# Mutating a nanobody against PHLDB1

The target is human Pleckstrin homology-like domain family B member 1 (PHLDB1).

Target sequence: SKVCRGYLVKMGGKIKSWKKRWFVFDRLKRTLSYYVDKHETKLKGVIYFQAIEEVYYDHLRSAAKKRFFRFTMVTESPNPALTFCVKTHDRLYYMVAPSAEAMRIWMDVIVTGAE

Starting nanobody, numbered sequentially rather than by an antibody scheme: EVQLVESGGGLVQPGGSLRLSCAASGFDFDLYFMSWVRQAPGKGLEWIGRIYQAGSTEYNPSLKSLVTISRDNSKNTLYLQMNSLRAEDTATYYCARDIAWIKNPKTGETTWYMDVWGQGTTVTVSS

Computed backbone of the complex, before any changes:
């Protein structure tokens, strides 16, 4: 599909808490955008495909957590098995899929879009 | 415990075909991209290909005509079908779990980090 939409839970940028965001993957625009909710009226961020440097599963987050120990208590994923990470030059995004099926879809579209 | 166990290796004549299997356990197999890698005697590791969660594939261009990767998520099993085998395909074949896709922003070169590997299954192509 050219477009994929759905809720993911993500770690916030400034305040390190888990926030539900409506994500829109658009292969034509080559963007992964996220909004406050499904109405898509308040854009919270845009991740350009060309900016994506890494996509990985959460067990590397455990290693990163050791390196950044002061964030471990507030950054623990509500569901580590369904957590994946997208790294850009400026930021590391932690995302939690609502199901295994959703995780399969999102990981596939994000990696294939970034390639 | 996360495990990958390859099977199906053995002796095959030149021009022959072989299907290798990789049984996965201890993790949710259908969540992961998976790769096949081989190592010929006295040589380094050579990546064969990758299968994505939805079933699309990416292959080493030099091997693309010889191999097909598939998966059966209901059986937690990854497959490598090899055809038209030649002596240079003699190697130990490994399956591996891909856990990170990494792109060098300056060169555009991409790599994958693989955290769990099987013990390997040996394929010998000989008359």
């Amino acid at each position: 599909s050219k477009v994929c939409r759905g809720y993911l839970v993500k770690m916030g940028g400034k305040i390190k808490s888990w926030k539900k965001r409506w994500f829109v993957f658009d292969r034509l625009k080559r963007t992964l955008s996220y909004y406050v909710d499904k109405h898509e009226t308040k854009l919270k961020g845009v991740i350009y495909f060309q900016a994506i440097e890494e996509v990985y599963y959460d067990h590397l987050r455990s290693a990163a957590k050791k390196r950044f120990f002061r964030f471990t208590m507030v950054t623990e994923s509500p569901n580590p098995a369904l957590t994946f990470c997208v790294k850009t030059h400026d930021r590391l995004y932690y995302m939690v899929a609502p199901s295994a099926e959703a995780m399969r879809i999102w990981m596939d579209v994000i990696v294939t879009g970034a390639e | 415990e996360v495990q990958l166990v390859e099977s199906g290796g053995g002796l095959v004549q030149p021009g022959g075909s072989l299907r290798l299997s990789c049984a996965a356990s201890g993790f949710d197999f259908d969540l992961y991209f998976m790769s096949w890698v081989r190592q010929a005697p006295g040589k380094g590791l050579e990546w064969i290909g990758r299968i994505y969660q939805a079933g699309s594939t990416e292959y080493n261009p030099s091997l693309k005509s010889l191999v097909t990767i598939s998966r059966d998520n209901s059986k937690n099993t990854l497959y490598l079908q090899m055809n038209s085998l030649r002596a240079e395909d003699t190697a130990t074949y490994y399956c591996a779990r891909d856990i990170a896709w990494i792109k060098n922003p300056k060169t555009g070169e991409t790599t994958w980090y693989m955290d769990v590997w099987g013990q390997g299954t040996t394929v010998t192509v000989s008359s």

All structures and binding changes here are computed predictions, unconfirmed by measurement.

## Design 1: D30Y, Y32W, F33Y, D115V

In the binder's CDR1, D30 forms a salt bridge with target R104, and Y32 rests against target Y57. Binder F33 has a backbone hydrogen bond to that tyrosine and covers target M107, D108 and V111, while binder D115 has no steady partner.

For these four mutations, the model expects binding to fall sharply, so the start remains the running best. No reliable pose emerges. Losing the salt bridge may contribute, but no single mutation can be blamed.

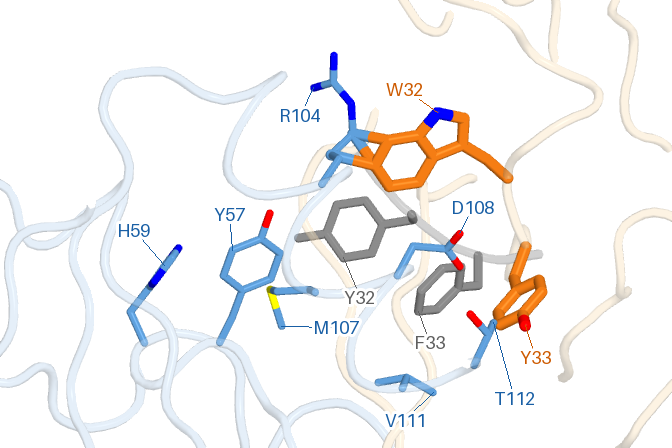
F33Y and Y32W near target Y57, M107, D108 and V111, with old side chains gray, new ones orange and target residues blue. Only one of the repeated predictions is pictured each time, with dashes for its possible hydrogen bonds; the description keeps to bonds found in a majority of the models.

## Design 2: F33N, A54N, S56Q

Binder F33 lies against target M107, D108 and V111, whereas A54 and S56 in CDR2 only graze target D108.

Carrying these three amides, the binder is predicted to bind far worse than the running best, and they are dropped. Its placement is uncertain. Asparagine plausibly covers the target's methionine and valine poorly, though that change is not isolated.

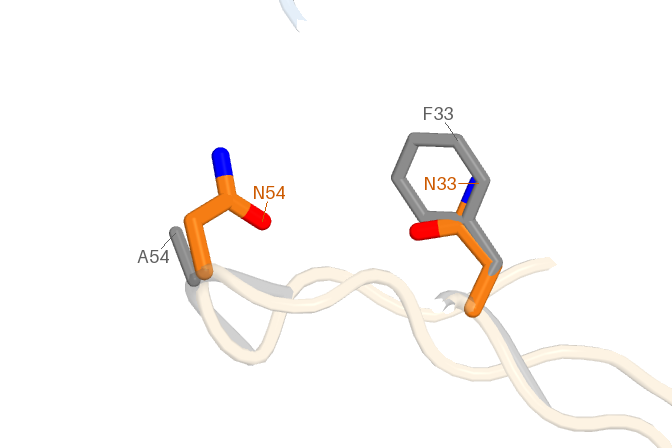
F33N and A54N, with the previous binder overlaid on the new pose.

## Design 3: F33W, A54R, A100K, W101F

Binder F33 and A54 both face the target helix bearing D108. In CDR3, A100 touches target Y56, while W101 pairs backbones with target V55 and spreads across target I52 to V55, V111, A114 and E115.

Predicted binding strength for this variant seems higher than for the running best, and all four mutations carry forward. Binder R54 and K100 form salt bridges with target D108 and E54, respectively. Binder W33 reaches target V55, and the smaller F101 keeps the backbone pairing. Matching two acidic residues with positive charges probably helps, but the aromatic swaps could matter too.

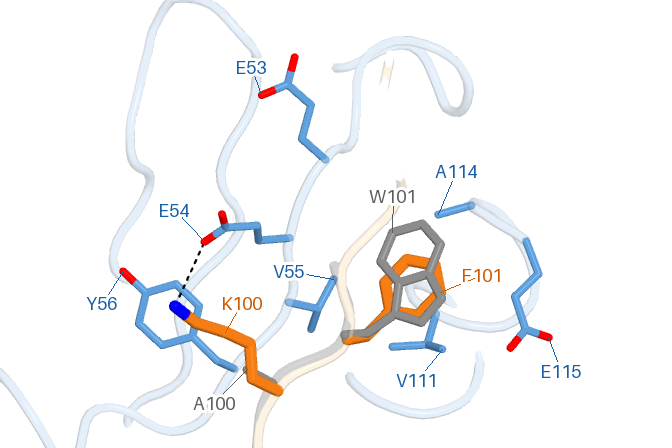
W101F and A100K beside target E54, V55, Y56 and V111.

## Design 4: K103Q

K103 in CDR3 pairs backbones with target E53 and hydrogen-bonds to the backbone of target A114.

For K103Q, the model expects a steep drop in binding, so lysine stays. There is no trustworthy pose to inspect. Target A114 sits at a helix end, where exposed carbonyls may prefer a charged amine to a shorter, neutral amide.

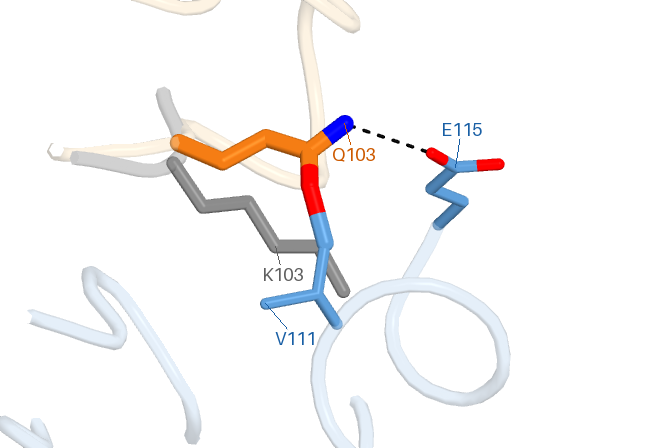
K103Q with target V111 and E115, the previous binder overlaid on the new pose.

## Design 5: R54A, K100A, F101W, W112Y

Three positions revert here, alongside a new CDR3 mutation. Binder R54 and K100 pair with target D108 and E54, while binder F101 and W112 both touch target V111.

With this set, the binder is expected to bind much worse than the running best, which stands. The complex cannot be placed with confidence. Removing both salt bridges is a reasonable suspect, although the ring changes confound that reading.

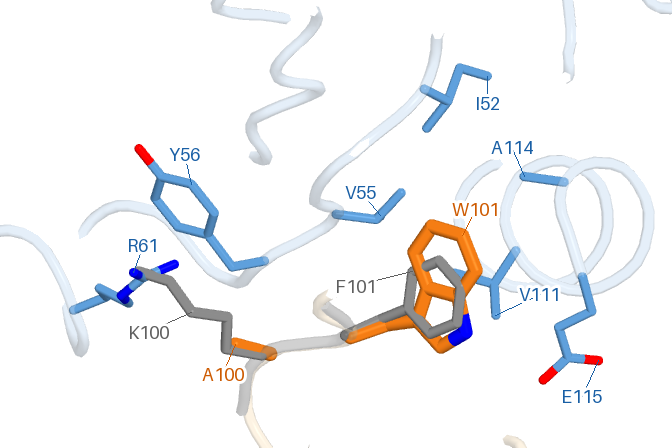
F101W and K100A near target V55, Y56 and V111.

## Design 6: L31W

L31 in CDR1 nestles against target A100 and M103, its backbone hydrogen-bonded to target Y57.

Computed binding for the L31W variant looks far weaker than for the running best, so leucine is kept. No dependable pose results, but the indole may simply be too bulky for this spot.

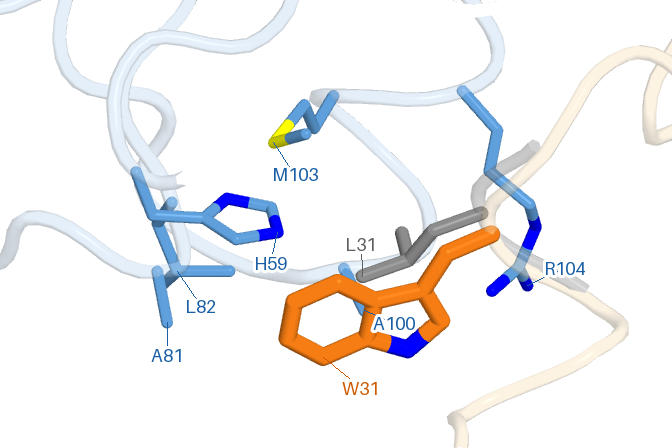
L31W among target L82, A100, M103 and R104.

## Design 7: E58D

E58 in CDR2 sits close to another negative charge, target E115.

For E58D, the model expects binding to hold about level, and the running best is unchanged. Binder D58 still lies near target E115, so shortening the side chain probably leaves the repulsion in place.

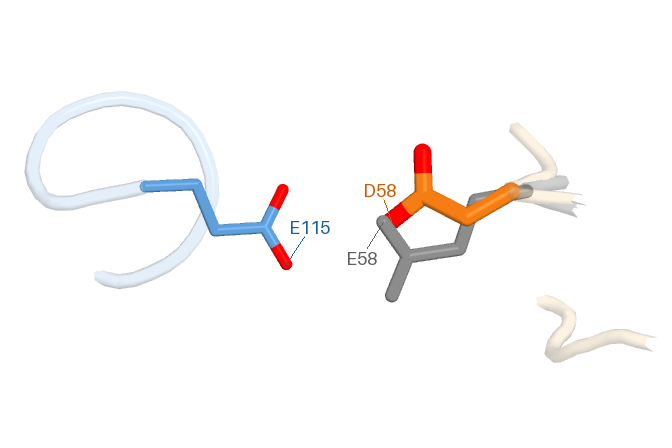
E58D and target E115.

## Design 8: E58S

The same binder glutamate, next to target E115, now becomes serine.

Carrying E58S, the binder is predicted to bind far better and becomes the running best. S58 has no steady target contact. Elsewhere, binder Y52 shifts its packing toward target E115, and binder K103 gains a hydrogen bond to the backbone of target F49. Since aspartate makes little difference, removing the negative charge is the likely benefit: a mutation can help without making a contact of its own.

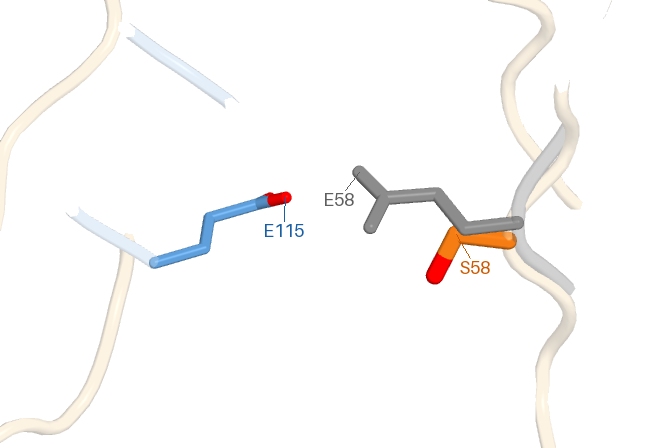
E58S and target E115.

## Design 9: K100M

Binder K100 lies along target Y56 and E54, forming a salt bridge with the latter.

Modelled binding strength for K100M seems lower than for the running best, so lysine remains. Methionine still touches target Y56 and reaches target K65, but cannot form the salt bridge. The two side chains are similar in size, which suggests that charge matters here.

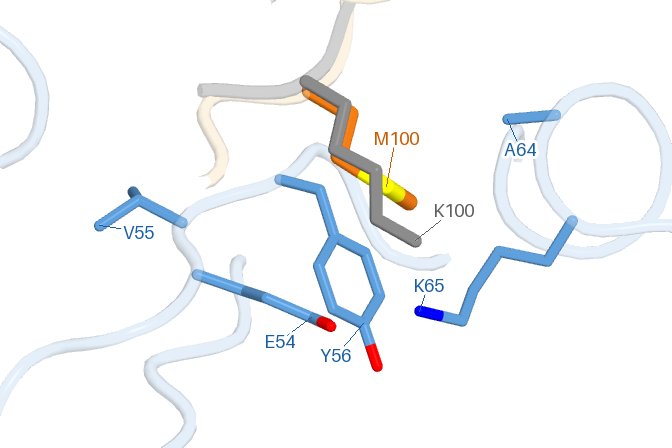
K100M near target E54, Y56 and K65.

## Design 10: F101K

Binder F101 pairs backbones with target V55 and sets its ring among target V55, V111, A114 and E115.

For F101K, the model expects binding to fall a long way, and the mutation is discarded. Lysine keeps the backbone pairing and adds a hydrogen bond to the backbone of target V111, but the ring's packing disappears. A polar bond apparently cannot repay the cost of putting charge in this largely nonpolar patch.

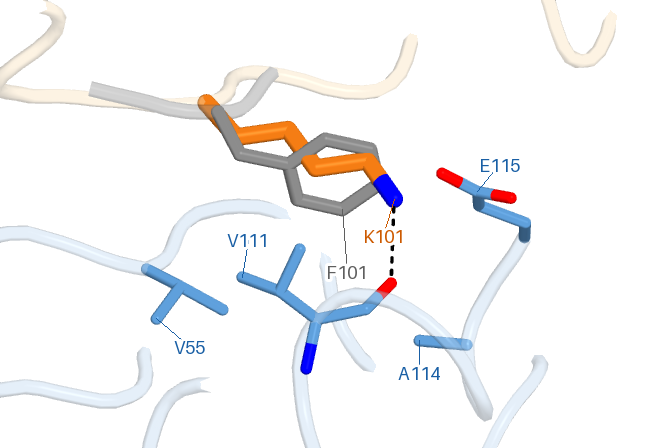
F101K among target V55, V111, A114 and E115.

## Design 11: Q53T

Q53 in CDR2 hydrogen-bonds to target Y57 and leans on target R104.

With Q53T, the binder is expected to bind better and takes over as the running best. Threonine gives up the tyrosine bond but hydrogen-bonds to the backbone of target R104, and to target D108 through both side chain and backbone. Binder W33 also gains bonds to target Y57 and D108. The short hydroxyl side chain probably fits more closely against this helix.

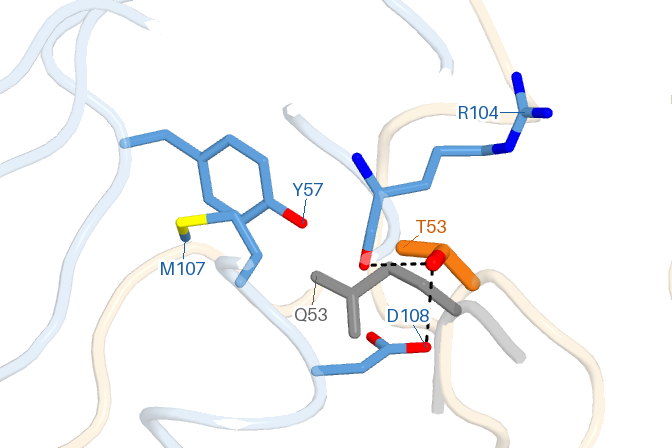
Q53T beside target Y57, R104, M107 and D108.

## Design 12: D115Y

Binder D115, in CDR3, makes no lasting contact with the target.

Predicted binding for the D115Y variant seems much weaker than for the running best, so aspartate stays. Tyrosine touches target A63 and hydrogen-bonds to target K66. Meanwhile, binder R54 loses its salt bridge to target D108, and binder I99 its packing against target Y57. The new peripheral contacts may come at the expense of central ones.

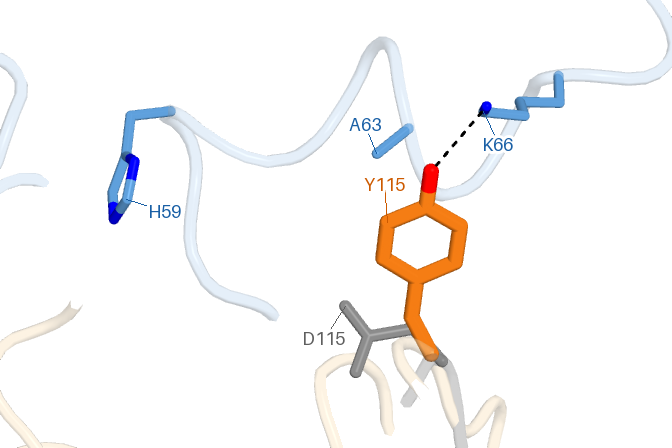
D115Y near target H59, A63 and K66.

## Design 13: L31F, Y32R, Y52K, I99F

Binder L31 touches target A100 and M103, and binder Y32 and I99 both contact target Y57. Y52 in CDR2 covers target V111 and T112 and hydrogen-bonds to target E115.

For this combination, the model expects a large loss of binding, and none of it is kept. With the pose unresolved and all three loops changed, contacts cannot explain the result.

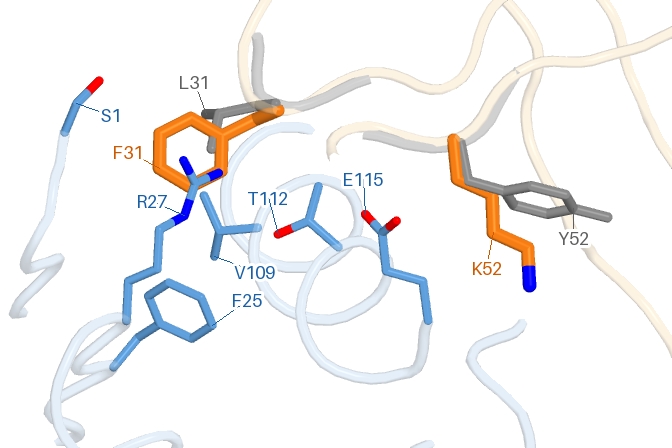
L31F and Y52K with target F25, R27, T112 and E115, the previous binder overlaid on the new pose.

## Design 14: T53N, R97F, W112H

Binder T53 hydrogen-bonds to target R104 and D108. In CDR3, R97 just brushes target H59, and W112 rests on target V111 and E115.

Carrying these mutations, the binder is predicted to bind far worse than the running best, so they are set aside. Binder N53 bonds to target Y57 and D108 but loses the bond to the R104 backbone, and neither F97 nor H112 holds a steady target contact. Lost tryptophan packing is one plausible cause, though it is never tested alone.

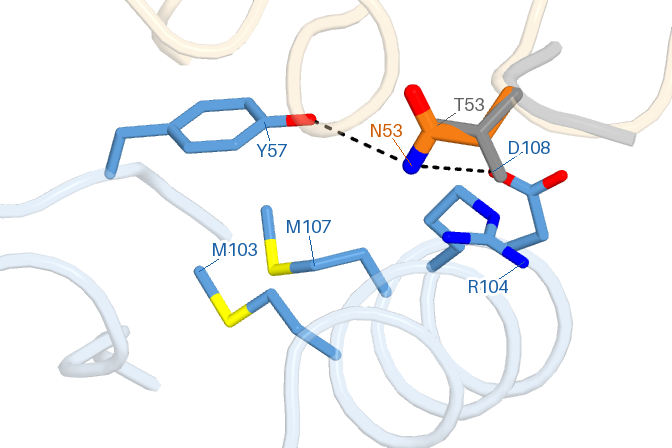
T53N beside target Y57, R104 and D108.

## What the predictions favor

Design 11 is the best overall, with far stronger predicted binding than the start and a confidently modelled interface. It carries F33W, Q53T, A54R, E58S, A100K and W101F.

Final sequence: EVQLVESGGGLVQPGGSLRLSCAASGFDFDLYWMSWVRQAPGKGLEWIGRIYTRGSTSYNPSLKSLVTISRDNSKNTLYLQMNSLRAEDTATYYCARDIKFIKNPKTGETTWYMDVWGQGTTVTVSS

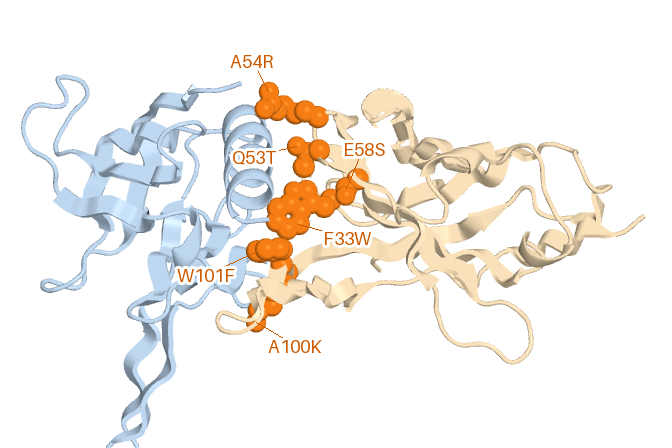
The final complex, with the target pale blue, the binder pale orange and side chains that differ from the start as orange spheres.

The predictions favor a CDR3 that pairs backbones with the target strand, joining binder I99, F101 and K103 to target Y57, V55 and E53. Binder aromatics W33, Y52, F101 and W112 surround target V111, with the most direct evidence for a ring at 101.

Around that core, they favor lysine at binder 100 for target E54, lysine at binder 103 for backbone carbonyls, threonine at binder 53 for target D108, and a small neutral residue at binder 58. Arginine at binder 54 also suits target D108, though its contribution is not isolated.

On the binder, they argue against an acid at 58, lysine at 101, loss of charge at 100 or 103, and bulky rings at 31 or 115, even where the substitution brings new contacts.